User: I'm looking at a 91-residue minibinder against the citrate lyase acyl carrier protein from a Spirochaetota bacterium, the small subunit that carries the enzyme's acyl group.
Target: MEFIKSEAGSLESSDCLVSVEPSENFILEIVSTVDKQFHELIINDIKSTIEKFKNQHGISELPLKVKIEDRGALSFALKARVMTALSRSIKR
Starting binder: SENLSPEEREKEERREEKEADKAAFREVAESAVRKEKEGLPFTPAELFVVRKLNSGISLEEIIRKVSKAIDKYLDGEGGKSLKELIEEAFN

Predicted complex (target, then binder):
Amino acid sequence: MEFIKSEAGSLESSDCLVSVEPSENFILEIVSTVDKQFHELIINDIKSTIEKFKNQHGISELPLKVKIEDRGALSFALKARVMTALSRSIKR
Amino acid sequence: SENLSPEEREKEERREEKEADKAAFREVAESAVRKEKEGLPFTPAELFVVRKLNSGISLEEIIRKVSKAIDKYLDGEGGKSLKELIEEAFN
């Protein structure tokens, strides 16, 4: 399975921009403007969404760098943005 | 898809984003109902749904209101955030 650069979302308030690009190893980079006490919830949401994507496609190692620039996204929207960017990254 | 104009491609991408957001919220709403029945702890998003249910708003109406806010947000109405549009949908 081959991947291409993709993105979903925006840097608007209460949203996030998710950028995906091919990488030799899996890299997760998260930049958030919310208070540090909420970072664990954001990380858990992102990791669970990535695992769902991997399971849906039978992927054990994800050869992607995933960058999330969060501006206080609602949990459901953050998950949707991550899944959309990952889905768009699949070369057709 | 590969023959779409830039304008047509943007519309398709917006439609995809709308459907993804709505599907993600529906999962939250269904999880909230299930957890309430099973006595399990809620995430903050699930608690939002439960609070609206307890105030007398049906699950279908909650989903409809949030879906409409998603549409408005992704259509760029008024420059408001998704959070603001959801809040306005419930007064």
């Amino acid at each position: 399975m081959e991947f291409i650069k993709s993105e979903a979302g925006s840097l608007e308030s209460s949203d996030c921009l998710v950028s995906v690009e091919p990488s030799e190893n899996f890299i997760l980079e998260i930049v958030s403007t919310v208070d540090k006490q909420f970072h664990e919830l954001i990380i858990n949401d992102i990791k669970s969404t990535i695992e769902k994507f991997k399971n849906q496609h039978g992927i054990s190692e994800l050869p992607l760098k995933v960058k999330i620039e969060d501006r206080g996204a609602l949990s459901f929207a953050l998950k949707a943005r991550v899944m959309t960017a990952l889905s768009r990254s699949i070369k057709r | 898809s590969e023959n779409l104009s830039p304008e047509e491609r943007e519309k398709e991408e917006r439609r995809e984003e709308k459907e993804a957001d709505k599907a993600a919220f529906r999962e939250v709403a269904e999880s909230a109902v299930r957890k309430e029945k099973e006595g399990l702890p809620f995430t903050p998003a699930e608690l939002f749904v439960v609070r609206k249910l307890n105030s007398g708003i049906s699950l279908e109406e909650i989903i409809r209101k949030v879906s409409k806010a998603i549409d408005k947000y992704l259509d760029g109405e008024g420059g408001k955030s998704l959070k603001e549009l959801i809040e306005e949908a419930f007064n």
Where on the target does the binder sit?

Reply: Mostly around the target's Phe76, which the binder's Ala24, Phe25, Ile70, Leu82 and Ile86 all touch. Leu82 also reaches the target's Leu74. Around that greasy center are charges: the binder's Glu13, Glu16 and Glu17 meet the target's Arg88, Asp21 pairs with Arg81, and Glu27 with Lys52. Tyr73 hydrogen-bonds to the target's Asp15. All of this, structures and effects alike, is computer prediction judged at the interface, not measurement.

User: The first step is Phe25→Val/Val66→Glu. Phe25, on helix 1, lies against the target's Phe76, and Val66, on helix 3, just grazes it. Does this variant lose affinity for the target?

Reply: Yes, a large loss is predicted, so the baseline stays as it is. The binder is no longer placed confidently, leaving no new contacts to read. A likely reason is that the pair trades greasy surface near Phe76 for a smaller side chain and a charge, though the two edits can't be separated.

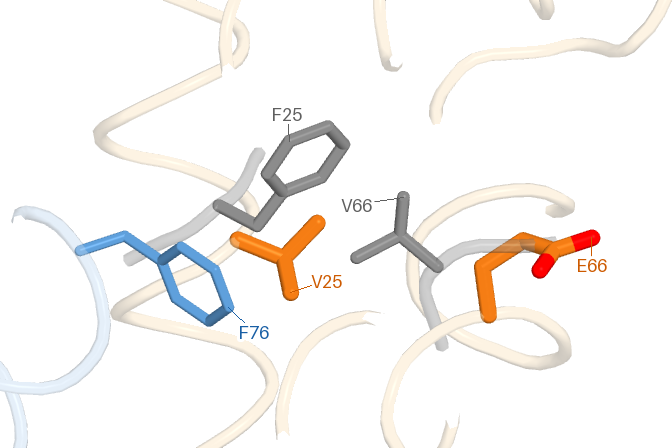
Phe25→Val/Val66→Glu laid onto the earlier design's pose, with old side chains gray, new ones orange and the target's Phe76 blue. The close-ups each come from a single predicted structure, whose polar contacts are dashed; a bond that most other predictions lack is treated as absent in the text.

User: Next, Tyr73→Phe/Lys83→Gly. Tyr73, on helix 3, touches the target's Asp15 and hydrogen-bonds to it; Lys83, on helix 4, lightly meets Ser14 and Leu74 of the target. Does the variant retain less affinity than the baseline?

Reply: Yes, it is predicted to retain less, so neither edit is kept. Phe73 still rests against Asp15 but has no hydroxyl to hydrogen-bond with, which may be part of the cost. Gly83 keeps only a light contact with the target's Leu74, and its share of the loss is unknown.

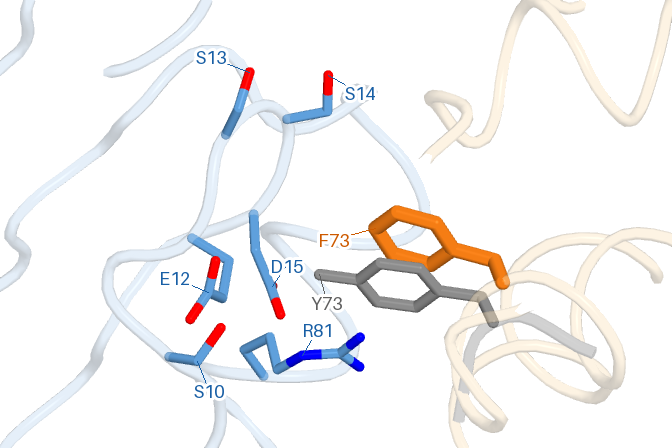
Tyr73→Phe beside the target's Ser10, Glu12, Ser13, Ser14, Asp15 and Arg81.

User: Now Asp21→Glu/Phe25→Trp, both on helix 1. Asp21 forms a salt bridge with the target's Arg81, and Phe25 covers Phe76. Is this variant worth synthesizing if my goal is tighter predicted binding?

Reply: No, it probably binds much worse, and the baseline is unchanged. The prediction finds no trustworthy placement for the binder. Both new side chains keep the old character but are larger, so crowding is a plausible cause; which one matters more is open.

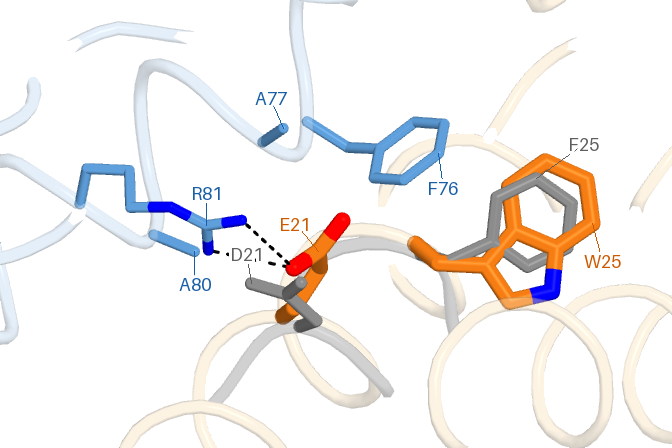
Asp21→Glu/Phe25→Trp near the target's Phe76, Ala77, Ala80 and Arg81.

User: Take Tyr73→Phe/Ser81→Asp. Tyr73 has its hydrogen bond to the target's Asp15, while Ser81, in the loop before helix 4, lightly touches Ser13 and Ser14. Would you classify the effect on interface affinity as enhancing, neutral or detrimental?

Reply: Detrimental, by prediction, so the baseline stands. Asp81 actually gains hydrogen bonds to the target's Ser13 and Ser14, while Phe73 keeps its contact with Asp15 but not the hydrogen bond. The new polar contacts evidently don't make up the difference. Losing the tyrosine hydroxyl may be why, but this pair doesn't prove it.

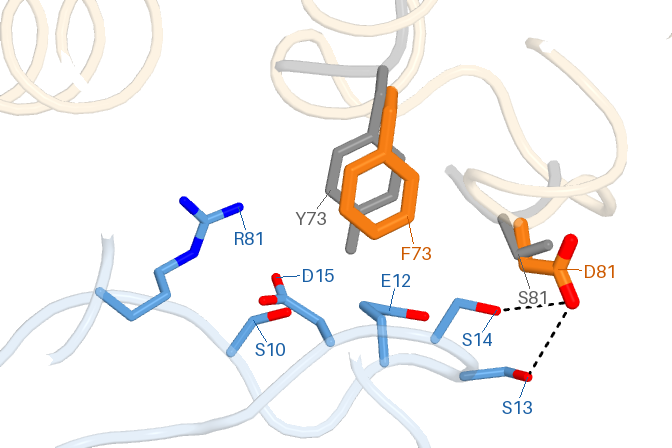
Tyr73→Phe/Ser81→Asp facing the target's Ser10, Glu12, Ser13, Ser14, Asp15 and Arg81.

User: Quick one: does Val66→Pro, on its own, make the binder bind the target better? Val66 sits within helix 3 and only brushes Phe76.

Reply: No, it is predicted to bind far worse, and Val66 stays. No confident placement survives. The lost contact was slight, so the likelier problem is the helix itself: proline tends to disrupt one, and helix 3 also carries Ile70 and Tyr73.

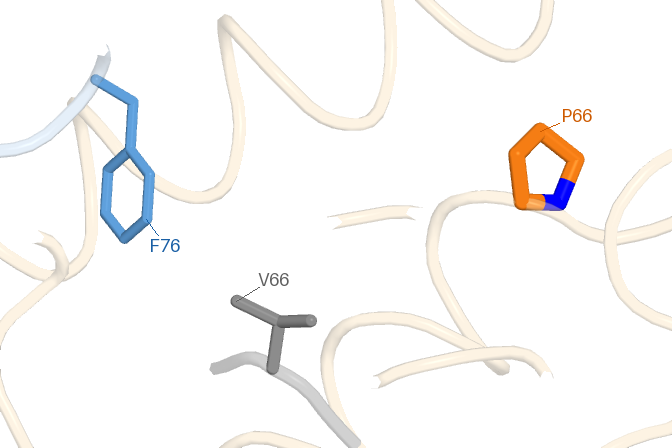
Val66→Pro laid onto the earlier design's pose, near the target's Phe76.

User: The next step is Glu17→Ala alone. Glu17, on helix 1, lies along the target's Arg88 and forms a salt bridge with it. Does the variant lose affinity?

Reply: Yes, some affinity is lost in the prediction, so Glu17 is retained. Ala17 has no lasting contact with the target, and the neighboring Glu16 loses its salt bridge to Arg88 as well. The simplest reading is that alanine removes a negative charge that Arg88 was using.

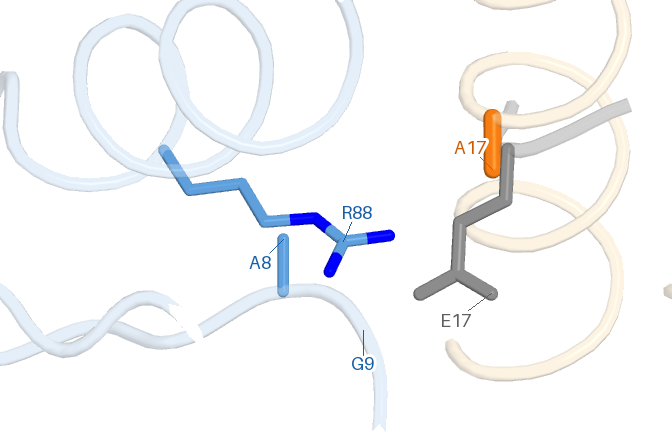
Glu17→Ala near the target's Ala8, Gly9 and Arg88.

User: What about Ile70→Gln/Lys83→Leu? Ile70, on helix 3, covers the target's Phe76; Lys83 lightly touches Ser14 and Leu74. Does this one hold less affinity than the baseline?

Reply: Yes, far less is expected, and neither edit goes forward. Gln70 only skims Phe76, and the binder's Leu82 loses its contact there too. Leu83 has the same light contacts as Lys83. A polar side chain probably suits the greasy Phe76 poorly, though the edits weren't tried apart.

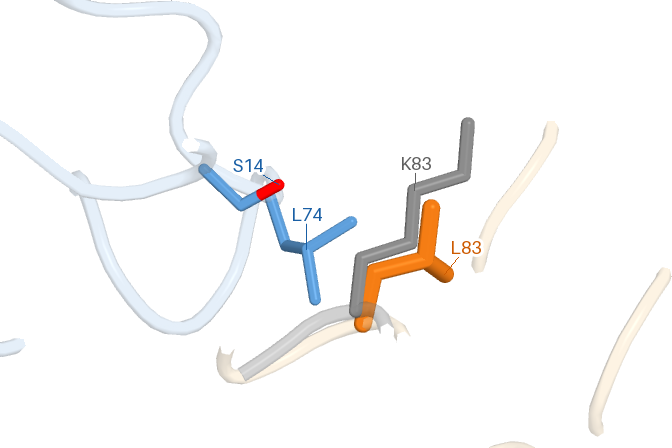
Lys83→Leu, from this pair, beside the target's Ser14 and Leu74.

User: Consider Leu82→Lys by itself. Leu82, on helix 4, touches both Leu74 and Phe76 of the target. Is it worth making if I want binding that is predicted to be tighter?

Reply: No, it probably binds much worse, so Leu82 remains. Lys82 ends up near the target's Arg81, positive beside positive, and both greasy contacts are gone. Tyr73 also loses its contact with Asp15. The binder's Pro41, Thr43 and Pro44 pick up the target's Leu41, Ile42 and Phe38, apparently too little to compensate for a charge placed where grease was needed.

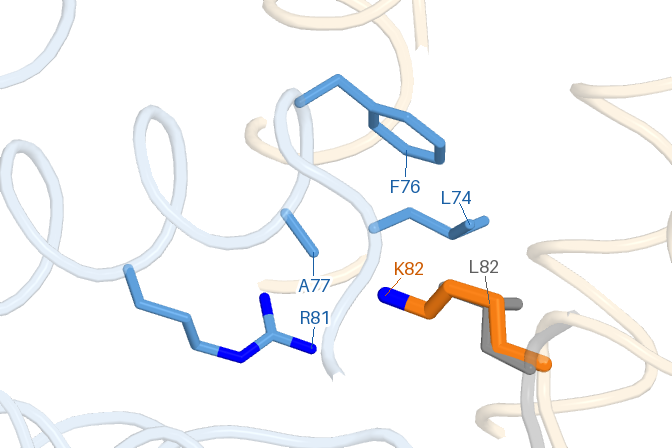
Leu82→Lys near the target's Leu74, Phe76, Ala77 and Arg81.

User: Now Glu13→Asp/Phe25→Leu, both on helix 1. Glu13 touches the target's Arg88 and hydrogen-bonds to it through its own backbone; Phe25 covers Phe76. Enhancing, neutral or detrimental?

Reply: Detrimental, the prediction says, and the baseline holds. Leu25 still covers Phe76, but Asp13 has only a slight contact with Arg88, and Glu16 loses its salt bridge to that arginine. A new contact between the binder's Pro44 and the target's Phe38 doesn't rescue it. Asp13's shorter side chain may reach Arg88 less well, but Leu25 could contribute too.

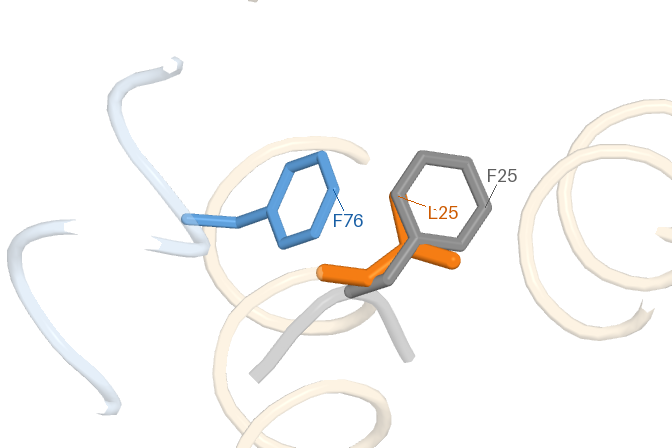
Phe25→Leu, from this pair, against the target's Phe76.

User: Then Phe25→Leu/Ile70→Thr, two residues that both lie against the target's Phe76. Does this make the binder bind better?

Reply: No, it is predicted to bind worse, and both original residues stay. Leu25 and Thr70 each still touch Phe76, and there are gains: Ala20 meets the target's Ala80, Glu27 pairs with Lys79, and Pro44 reaches Phe38. Against that, Glu16 loses Arg88 and Leu82 loses Phe76. Both new side chains are smaller, which may leave Phe76 less well covered.

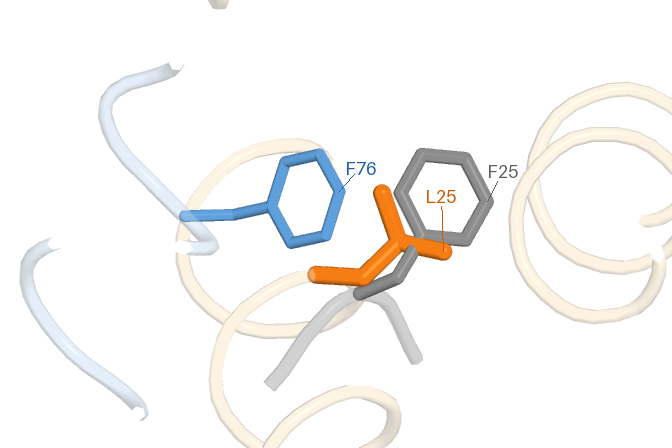
Phe25→Leu, from this pair, against the target's Phe76.

User: Next is Glu16→Arg/Leu74→Met. Glu16, on helix 1, has a salt bridge with the target's Arg88; the binder's own Leu74, on helix 3, lightly touches Arg81. Is affinity lost?

Reply: Yes, a large loss is predicted, so the baseline doesn't move. Arg16 makes no lasting contact, while Met74 touches Arg81 as lightly as Leu74 did. Glu13 picks up a salt bridge to Arg88, yet the design still falls well behind. Placing a positive charge near Arg88 is the likely fault, though Met74 isn't ruled out.

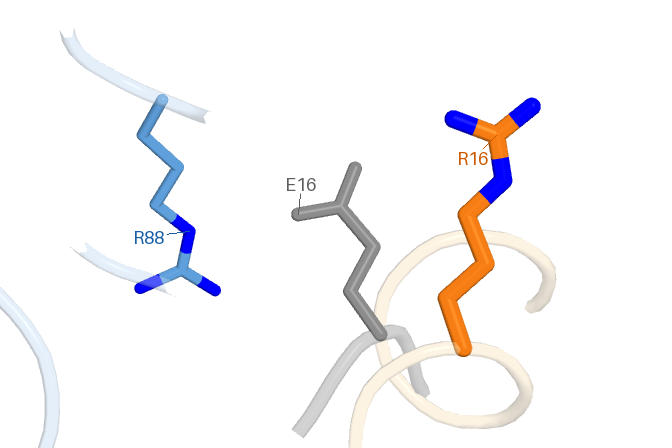
Glu16→Arg, from this pair, near the target's Arg88.

User: Try Ala45→Val/Leu74→Ile. Ala45, on helix 2, has no lasting contact with the target, and the binder's Leu74 lightly touches Arg81. Does the variant hold less affinity than the baseline?

Reply: No, it is predicted to hold more, so both edits are carried forward. Val45 now lightly touches the target's Leu74, Ser75 and Phe76, and Ile74 meets Arg81 much as before. The binder's Leu82 does give up its contact with the target's Leu74. Extra greasy surface at 45 is a reasonable explanation, but Ile74 came with it, so the credit is shared.

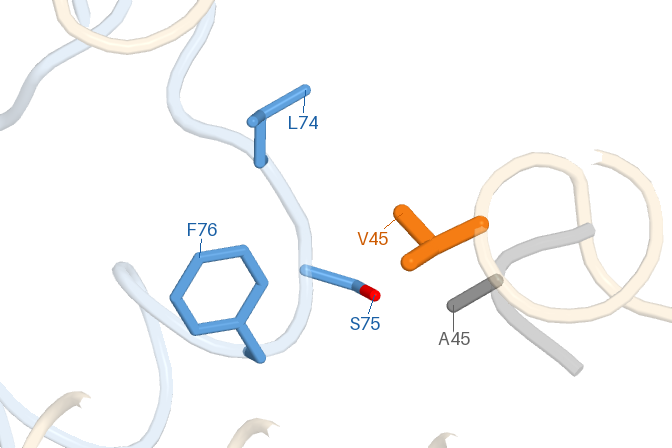
Ala45→Val, from this pair, near the target's Leu74, Ser75 and Phe76.

User: From that new baseline, Ala24→Asn/Ile70→Phe. Ala24, on helix 1, and Ile70, on helix 3, both touch the target's Phe76. Worth synthesizing, if the aim is a tighter predicted fit?

Reply: No, it probably binds much worse, and the baseline keeps Ala24 and Ile70. The binder has no dependable placement, so there are no contacts to compare. Both replacements are bulkier, and crowding around Phe76 is one possible cause; the pair doesn't show which edit does the harm.

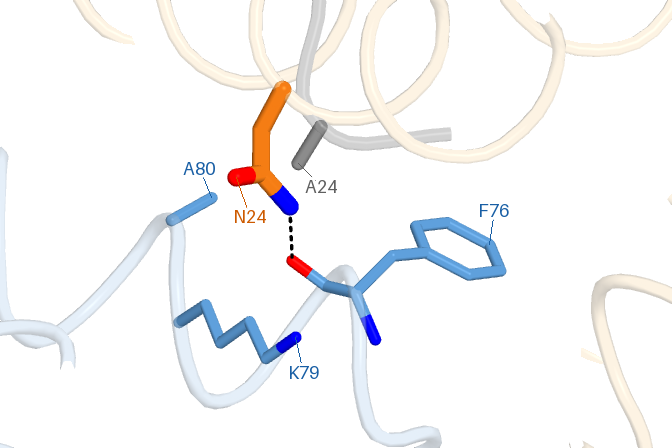
Ala24→Asn, from this pair, near the target's Phe76, Lys79 and Ala80.

User: Now Phe25→Val/Ile74→Leu. Phe25 covers the target's Phe76, Ile74 lightly touches Arg81, and the second edit restores the starting residue. How would you classify the effect?

Reply: Detrimental, and strongly so by prediction; the baseline is kept. Again the binder can't be placed with confidence. Since the starting design carried Leu74 and was placed well, suspicion falls on Val25, which is smaller than phenylalanine and not aromatic. That remains an inference, because the edits came together.

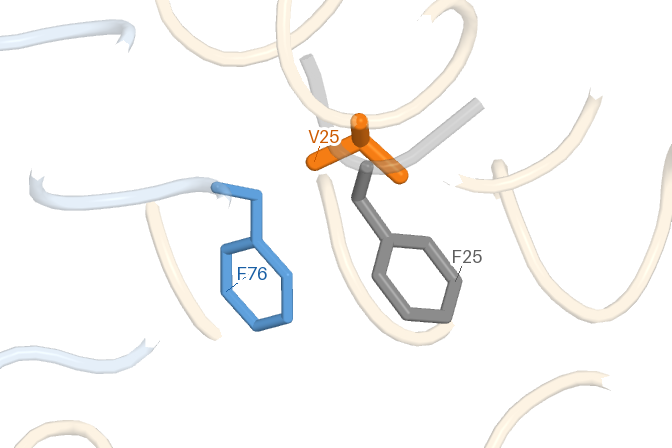
Phe25→Val, from this pair, against the target's Phe76.

User: The next step is Ala23→Lys/Ala24→Thr on helix 1. Ala23 has no lasting contact with the target; Ala24 touches Phe76. Does binding improve?

Reply: Yes, predicted binding goes up, and both edits join the baseline. Thr24 hydrogen-bonds to the backbone of the target's Phe76 and touches Phe76, Lys79 and Ala80. Ala20 now meets Ala80, and Asp21 meets Phe76. Lys23 sits near the target's Lys52, a like-charge pairing that looks unhelpful. Thr24, small yet able to hydrogen-bond, is the likelier source of the gain, though not an isolated one.

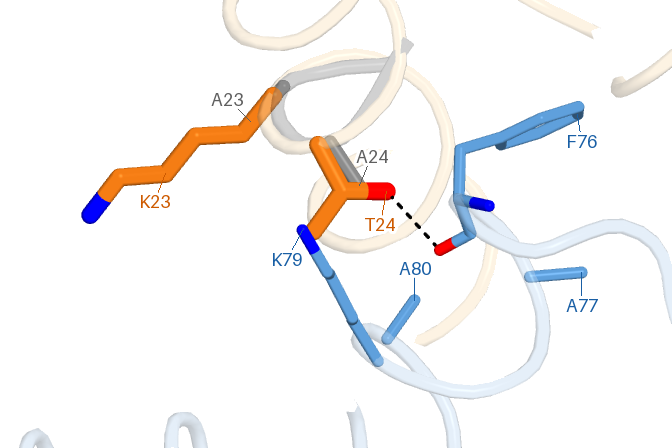
Ala23→Lys/Ala24→Thr near the target's Phe76, Ala77, Lys79 and Ala80.

User: On top of that, Thr43→Asp alone. Thr43 is in the loop leading into helix 2 and has no lasting contact with the target. Does this variant lose affinity?

Reply: No, it is predicted to gain affinity, so Asp43 is carried forward. Asp43 hydrogen-bonds to the target's Ser75, and nearby Val45 now makes fuller contact with Leu74 and Phe76. Asp43 also lies close to the target's Asp45, an unfavorable charge match. The new polar contact with Ser75 probably outweighs it.

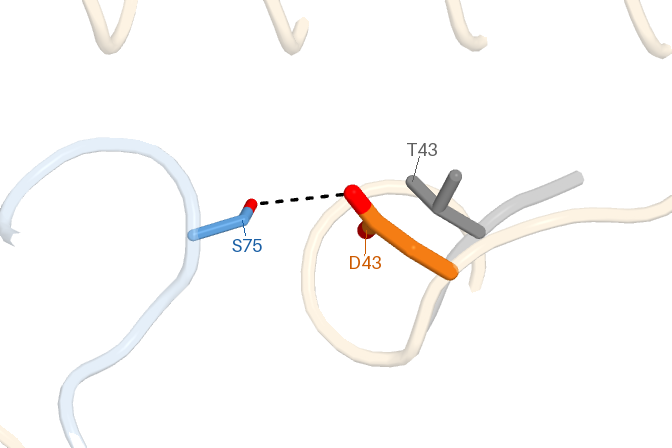
Thr43→Asp near the target's Ser75.

User: And Val28→Ala? In the current baseline Val28, on helix 1, touches the target's Phe76. Does the variant retain less affinity?

Reply: No, it is predicted to retain about the same, so the edit isn't adopted and Val28 stays. Ala28 has no lasting contact with the target, Val45 lets go of Leu74, and Ser81 lets go of Ser13. From those losses one would have expected a drop, so the contacts don't explain the result.

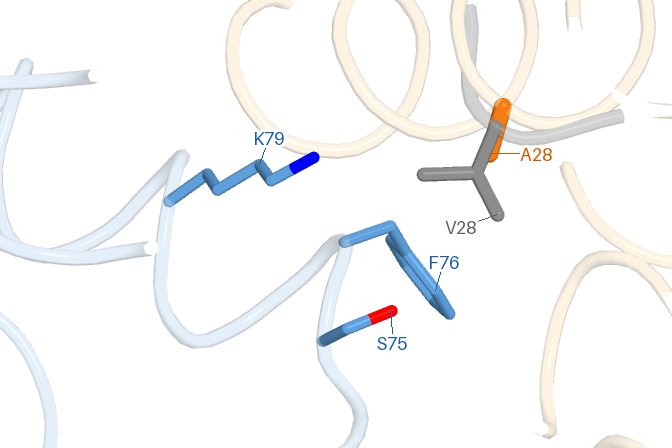
Val28→Ala near the target's Ser75, Phe76 and Lys79.

User: Which design comes out on top, then?

Reply: The baseline with Asp43, which carries Ala23→Lys, Ala24→Thr, Thr43→Asp, Ala45→Val and Leu74→Ile. It is predicted to bind far better than the start, with a confidently modelled interface.
Best design: SENLSPEEREKEERREEKEADKKTFREVAESAVRKEKEGLPFDPVELFVVRKLNSGISLEEIIRKVSKAIDKYIDGEGGKSLKELIEEAFN

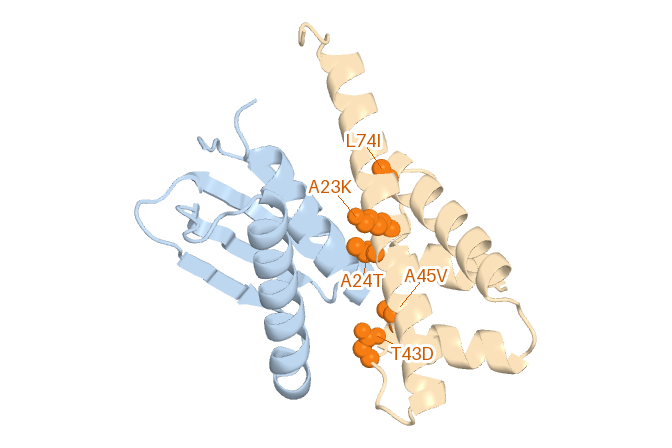
The whole complex, target pale blue and binder pale orange, with the side chains that differ from the start as orange spheres.

User: So what does this target want from a binder?

Reply: Above all, the predictions favor a snug, greasy cover over the target's Phe76. Leu82 has the clearest case, since lysine alone is very costly there. Phe25 also looks best left alone: valine, leucine and tryptophan all appear in losing pairs. So do glutamine, threonine and phenylalanine at Ile70, though partner edits blur both lessons. Position 24 seems to suit a small side chain that can hydrogen-bond, as threonine does, while asparagine appears in a failed pair. Valine at 45 adds greasy contact, and Val28 looks dispensable.

Around that center, charge should complement the target. Glu17 earns its place opposite Arg88, and the paired edits at Glu13 and Glu16 point the same way. Asp43 helps by reaching Ser75. Tyr73 is best kept, since both pairs that remove its hydroxyl do worse. The things to avoid are a positive charge near Arg81 or Arg88, a proline within helix 3 and, less certainly, extra bulk around Phe76.